# Fitting a minibinder to a helical patch on a DUF7344 protein

The target is a DUF7344 domain-containing protein from unclassified Halobacteriales; the sequence shown may be one domain of it. The site lies on its helices and mixes basic side chains with histidines and small residues.

Target sequence: MSTSSSPAERTGTADLTTDERHRLLSNDRRRATLAVLGDRTAPVKLADLAAAVANRMTDADAADEELVDRMKASLHHAHLPKMDSLGVVEYEPGTCRVESYRPVPDAAVI

Starting binder, 69 residues: GSKIKKFIFKDGNYTLTIEAEDKGKELKITIKYENPNSSKSVYIPFYLNKDEIEDVLENYIKLLKKLNQ

The site includes the target's Arg29, Arg30, Arg70 and a stretch from Ala73 to Ser85. Every structure and outcome described here is computed, not measured. Each variant carries substitutions in the binder and is compared with the reference, the best design so far.

## 1. F46Y, D55N, V56A and Y60R

Binder Phe46, on strand 4, rests against the target's Ala73, Ser74 and His77. From the binder's helix, Asp55 pairs with target Lys82, Val56 touches Ala78, and Tyr60 hydrogen-bonds to His77. Predicted binding is weaker, and no reliable pose emerges. Lost charge pairing or poorer packing could be responsible, but the four substitutions cannot be separated.

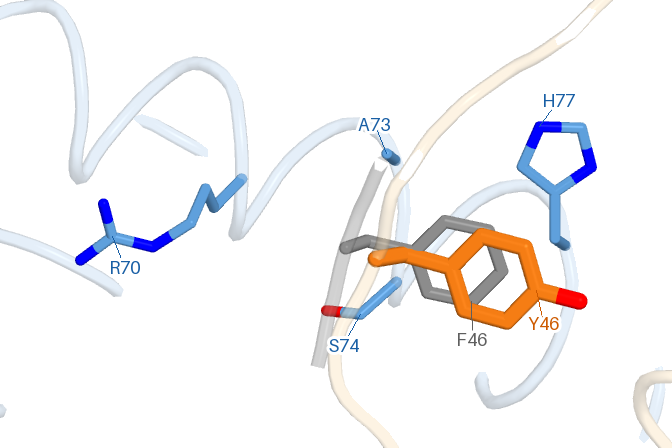
F46Y overlaid on the earlier pose near Ala73, Ser74 and His77, with the old side chain gray, the new one orange and target residues blue. These views use one predicted model apiece and draw its polar contacts as dashes; the description keeps to bonds found in a majority of the models.

## 2. F46Y and E52T

F46Y returns with a substitution at helix residue Glu52, which forms a salt bridge with target Arg30 and a hydrogen bond with Asn27. Predicted affinity falls, and the binder's placement is uncertain. Threonine lacks glutamate's charge and reach, though tyrosine's added hydroxyl may also matter.

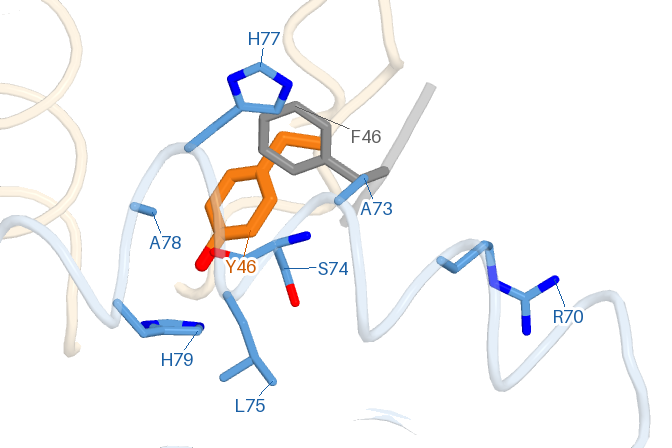
F46Y overlaid on the earlier pose near target Ala73, Ser74 and His77.

## 3. E52K

This variant reverses the charge of Glu52, the partner of target Arg30 and Asn27. The substitution is predicted to be damaging and leaves no dependable pose. Lysine probably meets repulsion from the arginines where glutamate was attracted.

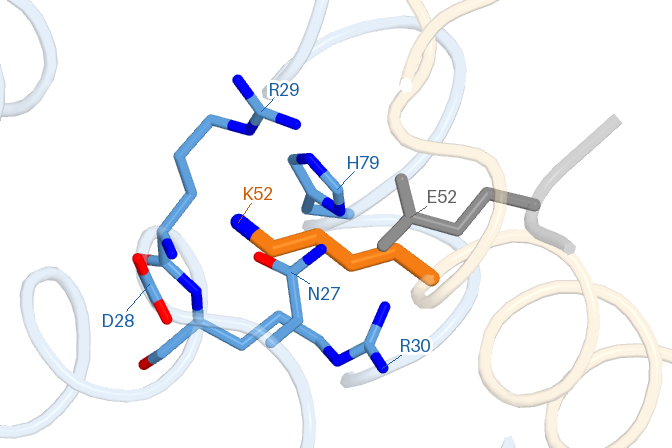
E52K overlaid on the earlier pose near target Asn27, Arg29 and Arg30.

## 4. E26P

Binder Glu26, on strand 3, forms a salt bridge with target Arg29. With proline there, the modelled interaction gets weaker and its geometry is unresolved. Proline removes both the charge and a backbone hydrogen-bond donor, so the cost may involve the fold as well as the interface.

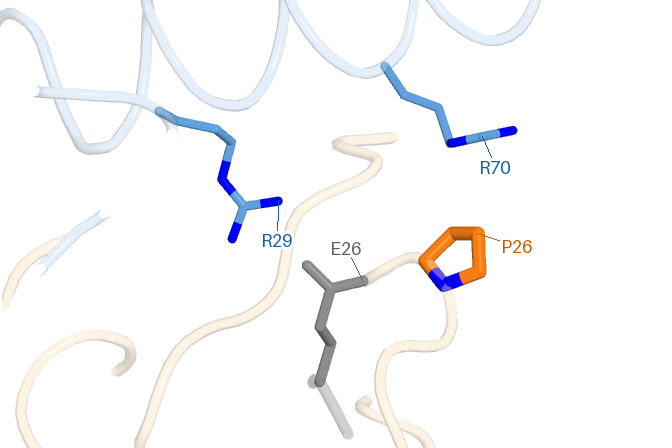
E26P overlaid on the earlier pose near target Arg29 and Arg70.

## 5. I31L, I44F, Y47P and L48Y

Ile31, on strand 3, touches target His77. Along strand 4, Ile44 grazes target Ala73, Tyr47 lies against Arg70, and Leu48 meets Ala78. The set is predicted to diminish binding, with no trustworthy pose. A proline within a strand and two bulkier side chains are all plausible causes.

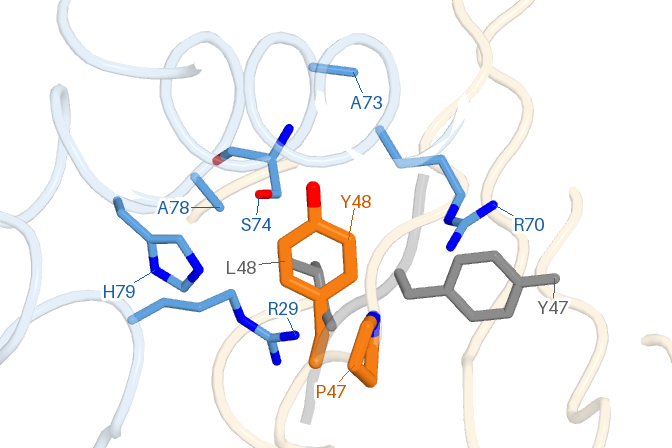
L48Y and Y47P overlaid on the earlier pose near target Arg70, Ser74 and Ala78.

## 6. F46L and D55F

Phe46 covers target Ala73, Ser74 and His77, while Asp55 pairs with Lys82. Predicted binding is weaker, and the model cannot settle on a placement. Losing either the flat ring or the salt bridge could account for this.

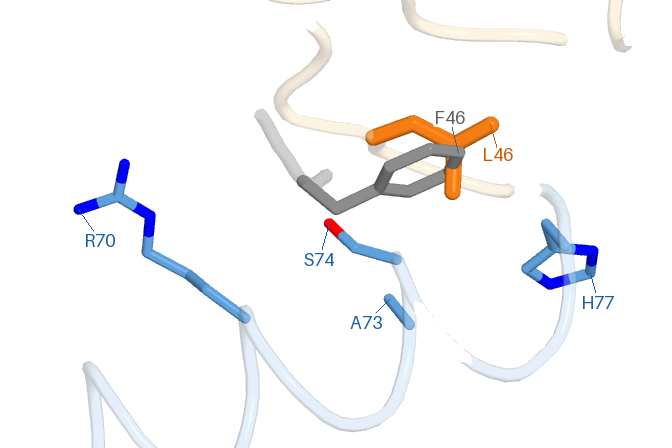
F46L beside target Ala73, Ser74 and His77.

## 7. I44F and F46R

Both positions face target Ala73, Ile44 only marginally and Phe46 as part of a broader contact. Predicted affinity falls, again without a reliable pose. Arginine may be unwelcome on an already basic surface, although its effect is not isolated from I44F.

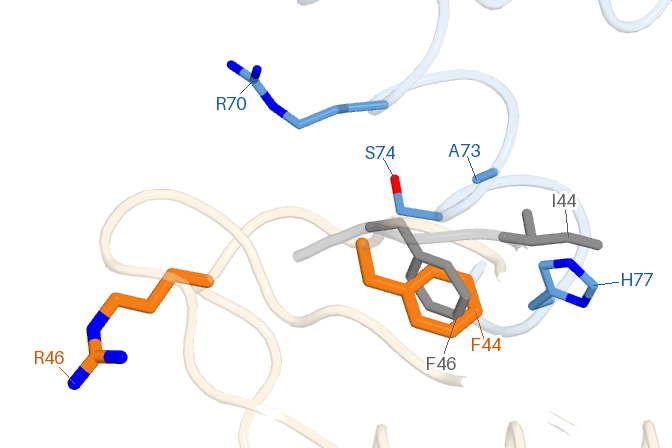
F46R and I44F overlaid on the earlier pose near target Arg70, Ala73 and His77.

## 8. K3E and N49L

Lys3 sits in a binder loop with no lasting target contact, and Asn49, on strand 4, just brushes target Asn27. The modelled interaction gets much stronger, and this variant becomes the reference.

Glu3 stays off the interface, while Leu49 packs against target Arg29 and the pose shifts. Binder Glu26 trades Arg29 for Arg70, and binder Glu52 gains a salt bridge to Arg29 and a hydrogen bond to Ser74. Ile31 loses target His77, and Phe46 loses target Ser74. Leucine plausibly suits the hydrocarbon part of the arginine side chain, while K3E may make the binder's charge more complementary. Neither substitution is tested alone.

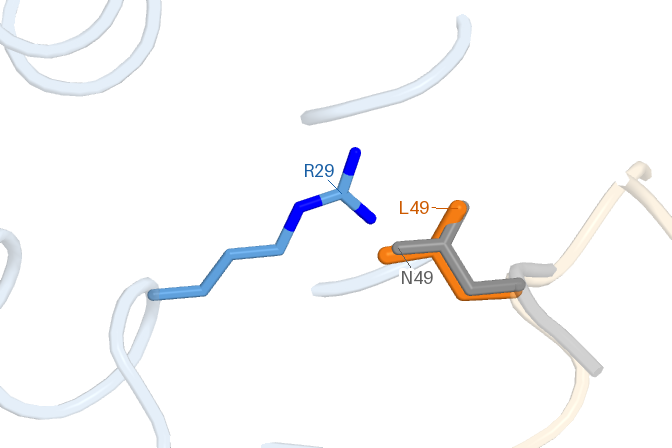
N49L beside target Arg29, with the old binder overlaid on the new pose.

## 9. F46E, L48V, D51E and D55Y

In the shifted pose, Phe46 contacts target Ala73 and His77, Leu48 grazes Ser74, and helix residue Asp51 grazes Asn27. Asp55 bridges target Arg30 and Lys82 and touches Ala78. Predicted affinity falls sharply, and no credible pose remains. Burying a charge at position 46 and losing two salt bridges at 55 are the likeliest explanations.

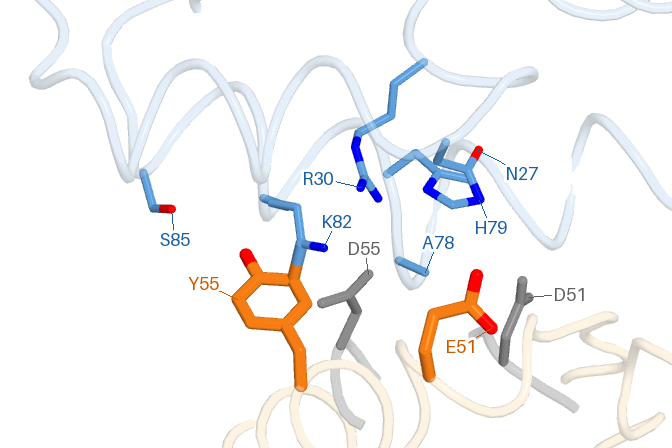
D55Y and D51E near target Asn27, Arg30 and Lys82.

## 10. Y47E

Binder Tyr47 lies against target Arg70. Replacing it with glutamate is predicted to diminish binding. Glu47 forms no salt bridge with that arginine and only skims Ala73. Binder Asp51 gains a bridge to target Arg29, but Leu49 loses its packing there, and Asn59 loses a hydrogen bond to the backbone of target Ala78. Position 47 appears to need nonpolar surface more than an opposite charge.

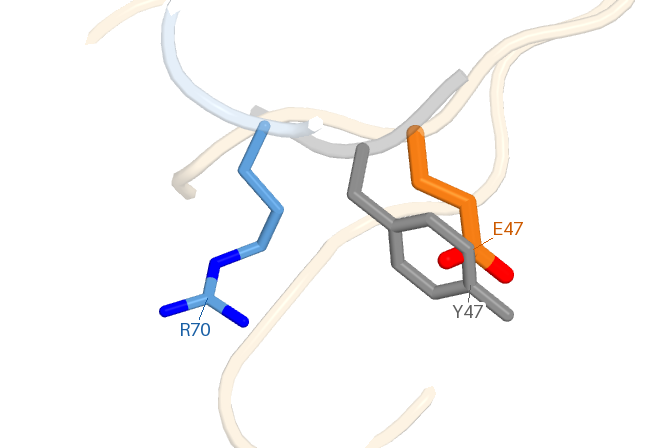
Y47E beside target Arg70.

## 11. L48V

Leu48 makes only glancing contact with target Ser74. Valine is predicted to be advantageous, and the variant becomes the reference. Val48 touches Ser74 just as lightly, and binder Asn59 loses its hydrogen bond to target Ala78, so the contacts do not explain the gain. Valine's preference for strands may contribute.

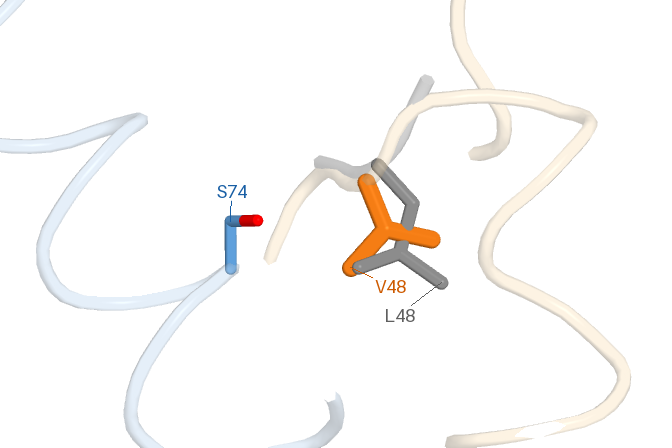
L48V beside target Ser74.

## 12. F46L

Phe46, which packs against target Ala73 and His77, is now changed alone. Predicted binding is much weaker, with no dependable pose. Since leucine is also hydrophobic, the size and flat shape of the ring probably matter against His77.

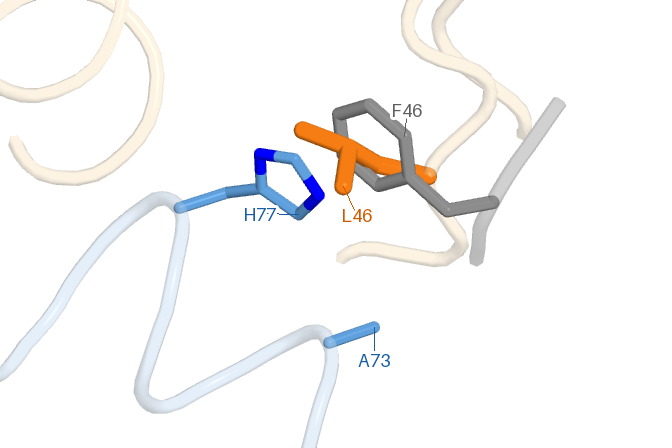
F46L overlaid on the earlier pose near target Ala73 and His77.

## 13. Y47I

Isoleucine replaces the tyrosine lying against target Arg70. It is predicted to be tolerated, with little change either way, and the reference keeps Tyr47. Ile47 preserves the Arg70 contact, while binder Glu52 gains packing with target Ser74 and Phe46 loses Ala73. An aliphatic side chain apparently serves as well as a ring here.

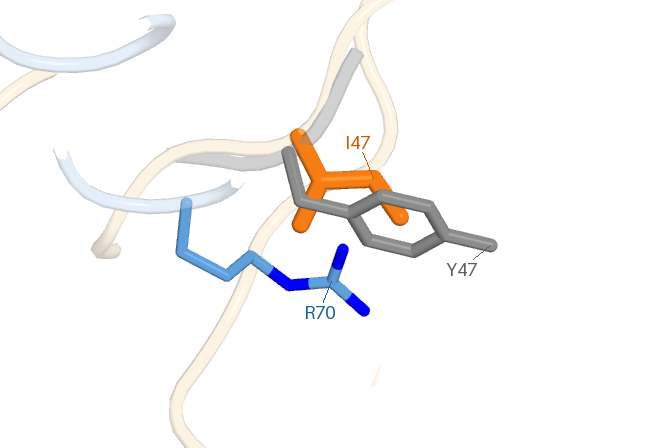
Y47I beside target Arg70.

## 14. Y47E and V56I

Tyr47 contacts target Arg70, and Val56 nestles against His77 and Ala78. The modelled interaction gets far weaker, and the pose becomes uncertain. Y47E alone was less damaging in the predictions, so the extra methyl at 56 may crowd the target helix, although that comparison used an earlier reference.

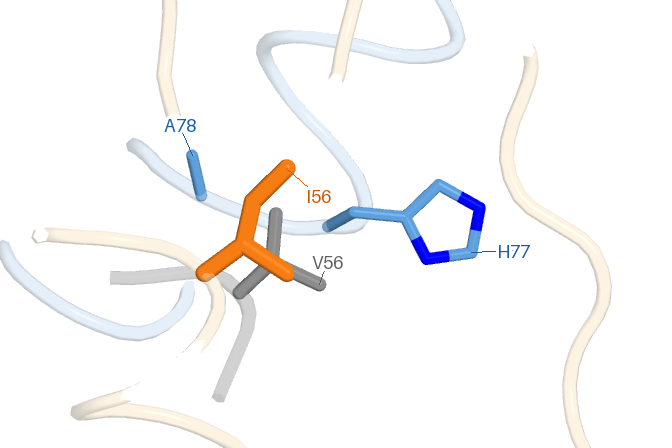
V56I beside target His77 and Ala78.

## 15. D11V, T17I, I29V and Y47I

Binder Asp11, Thr17 and Ile29, on strands 1, 2 and 3, have no persistent target contacts; Tyr47 rests on target Arg70. The combination is predicted to boost binding and becomes the reference.

Ile47 keeps the Arg70 contact, and the other three remain off the interface. Packing is lost between binder Glu26, Phe46 and Tyr60 and target Arg70, Ala73 and His77, respectively, so contacts do not account for the gain. Because Y47I alone made little difference, the other substitutions may help by steadying the binder's sheet.

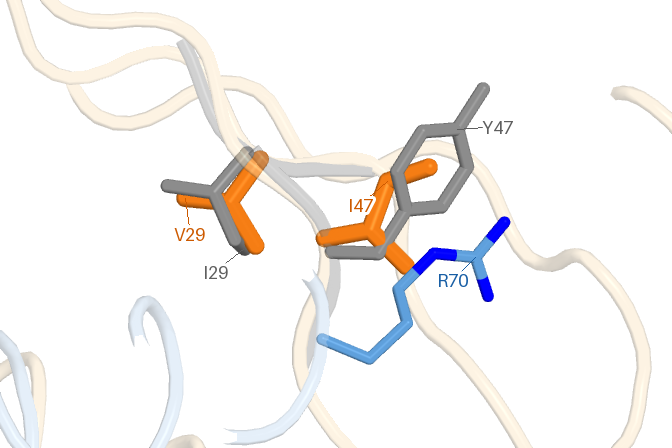
Y47I and I29V, with target Arg70.

## 16. K5R and S41V

Neither Lys5, on strand 1, nor Ser41, on strand 4, touches the target consistently. Predicted affinity is essentially unchanged, and the reference stays. The new side chains also make no steady contact, so adding a strand-favoring residue is apparently not always enough.

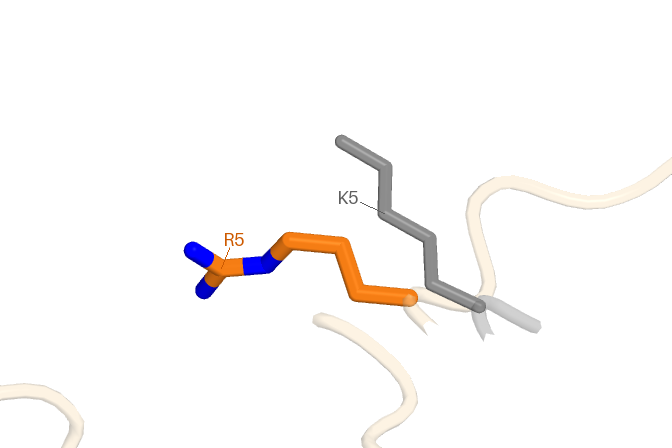
K5R, with no target residue close enough to be drawn.

## 17. I47P, L49F, E58M and K62Y

Ile47 and Leu49 pack against target Arg70 and Arg29, respectively. On the binder's helix, Glu58 pairs with target Lys82, and Lys62 brushes Ser85. Predicted binding is far weaker, and the variant is set aside.

Phe49 reaches target Arg29, Leu67, Arg70, Met71 and Ser74, while Pro47 moves to Ala73. Met58 and Tyr62 make no steady contact, and Val56 loses target Ala78, though binder Glu26, Phe46 and Asp51 gain contacts. The lost salt bridge or a proline-distorted strand may outweigh the broader packing.

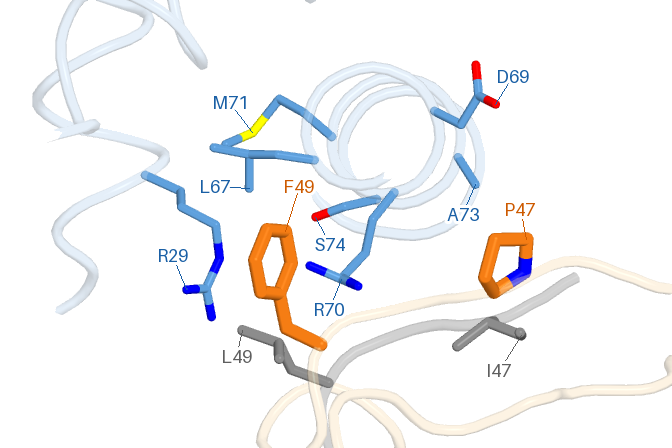
L49F and I47P near target Arg29, Arg70, Met71 and Ala73.

## The final design and what the target wants

Variant 15 is the best overall, carrying K3E, D11V, T17I, I29V, Y47I, L48V and N49L. Its interface is modelled with confidence, and predicted binding is much stronger than at the start.

Final sequence: GSEIKKFIFKVGNYTLIIEAEDKGKELKVTIKYENPNSSKSVYIPFIVLKDEIEDVLENYIKLLKKLNQ

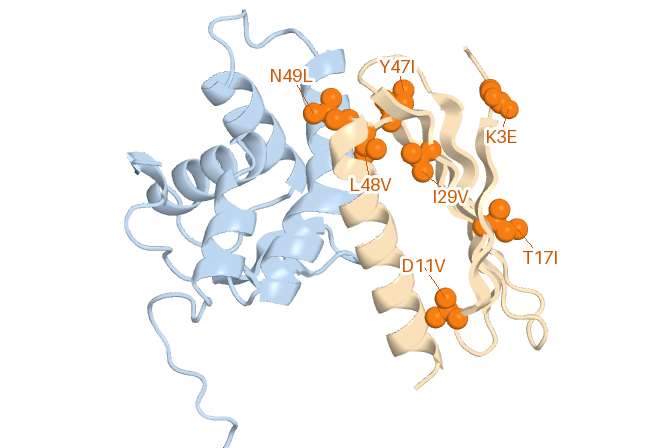
The final complex, with the target pale blue, the binder pale orange and side chains that differ from the start as orange spheres.

The predictions favor acidic binder residues facing the target's basic ones: Glu26 with Arg70, Glu52 with Arg29, Asp55 with Arg30, and Glu58 with Lys82. Glu52 also hydrogen-bonds to target Ser74 and His79. Only positions 26 and 52 are tested singly, both in the starting pose.

Around target His77, the final model places binder Phe46, compact Val56, and hydrogen bonds from Tyr60 and Asn59, the latter to the backbone. Of these, the ring at 46 has the clearest support. Along strand 4, the predictions favor tyrosine or isoleucine at 47 against target Arg70, valine at 48, and leucine at 49 against target Arg29. Substitutions away from the interface may help too.

The predictions argue against replacing Phe46, removing the interface acids, putting glutamate at 47, or introducing proline at 26 and perhaps 47. They also caution against judging a variant by how much of the target it touches.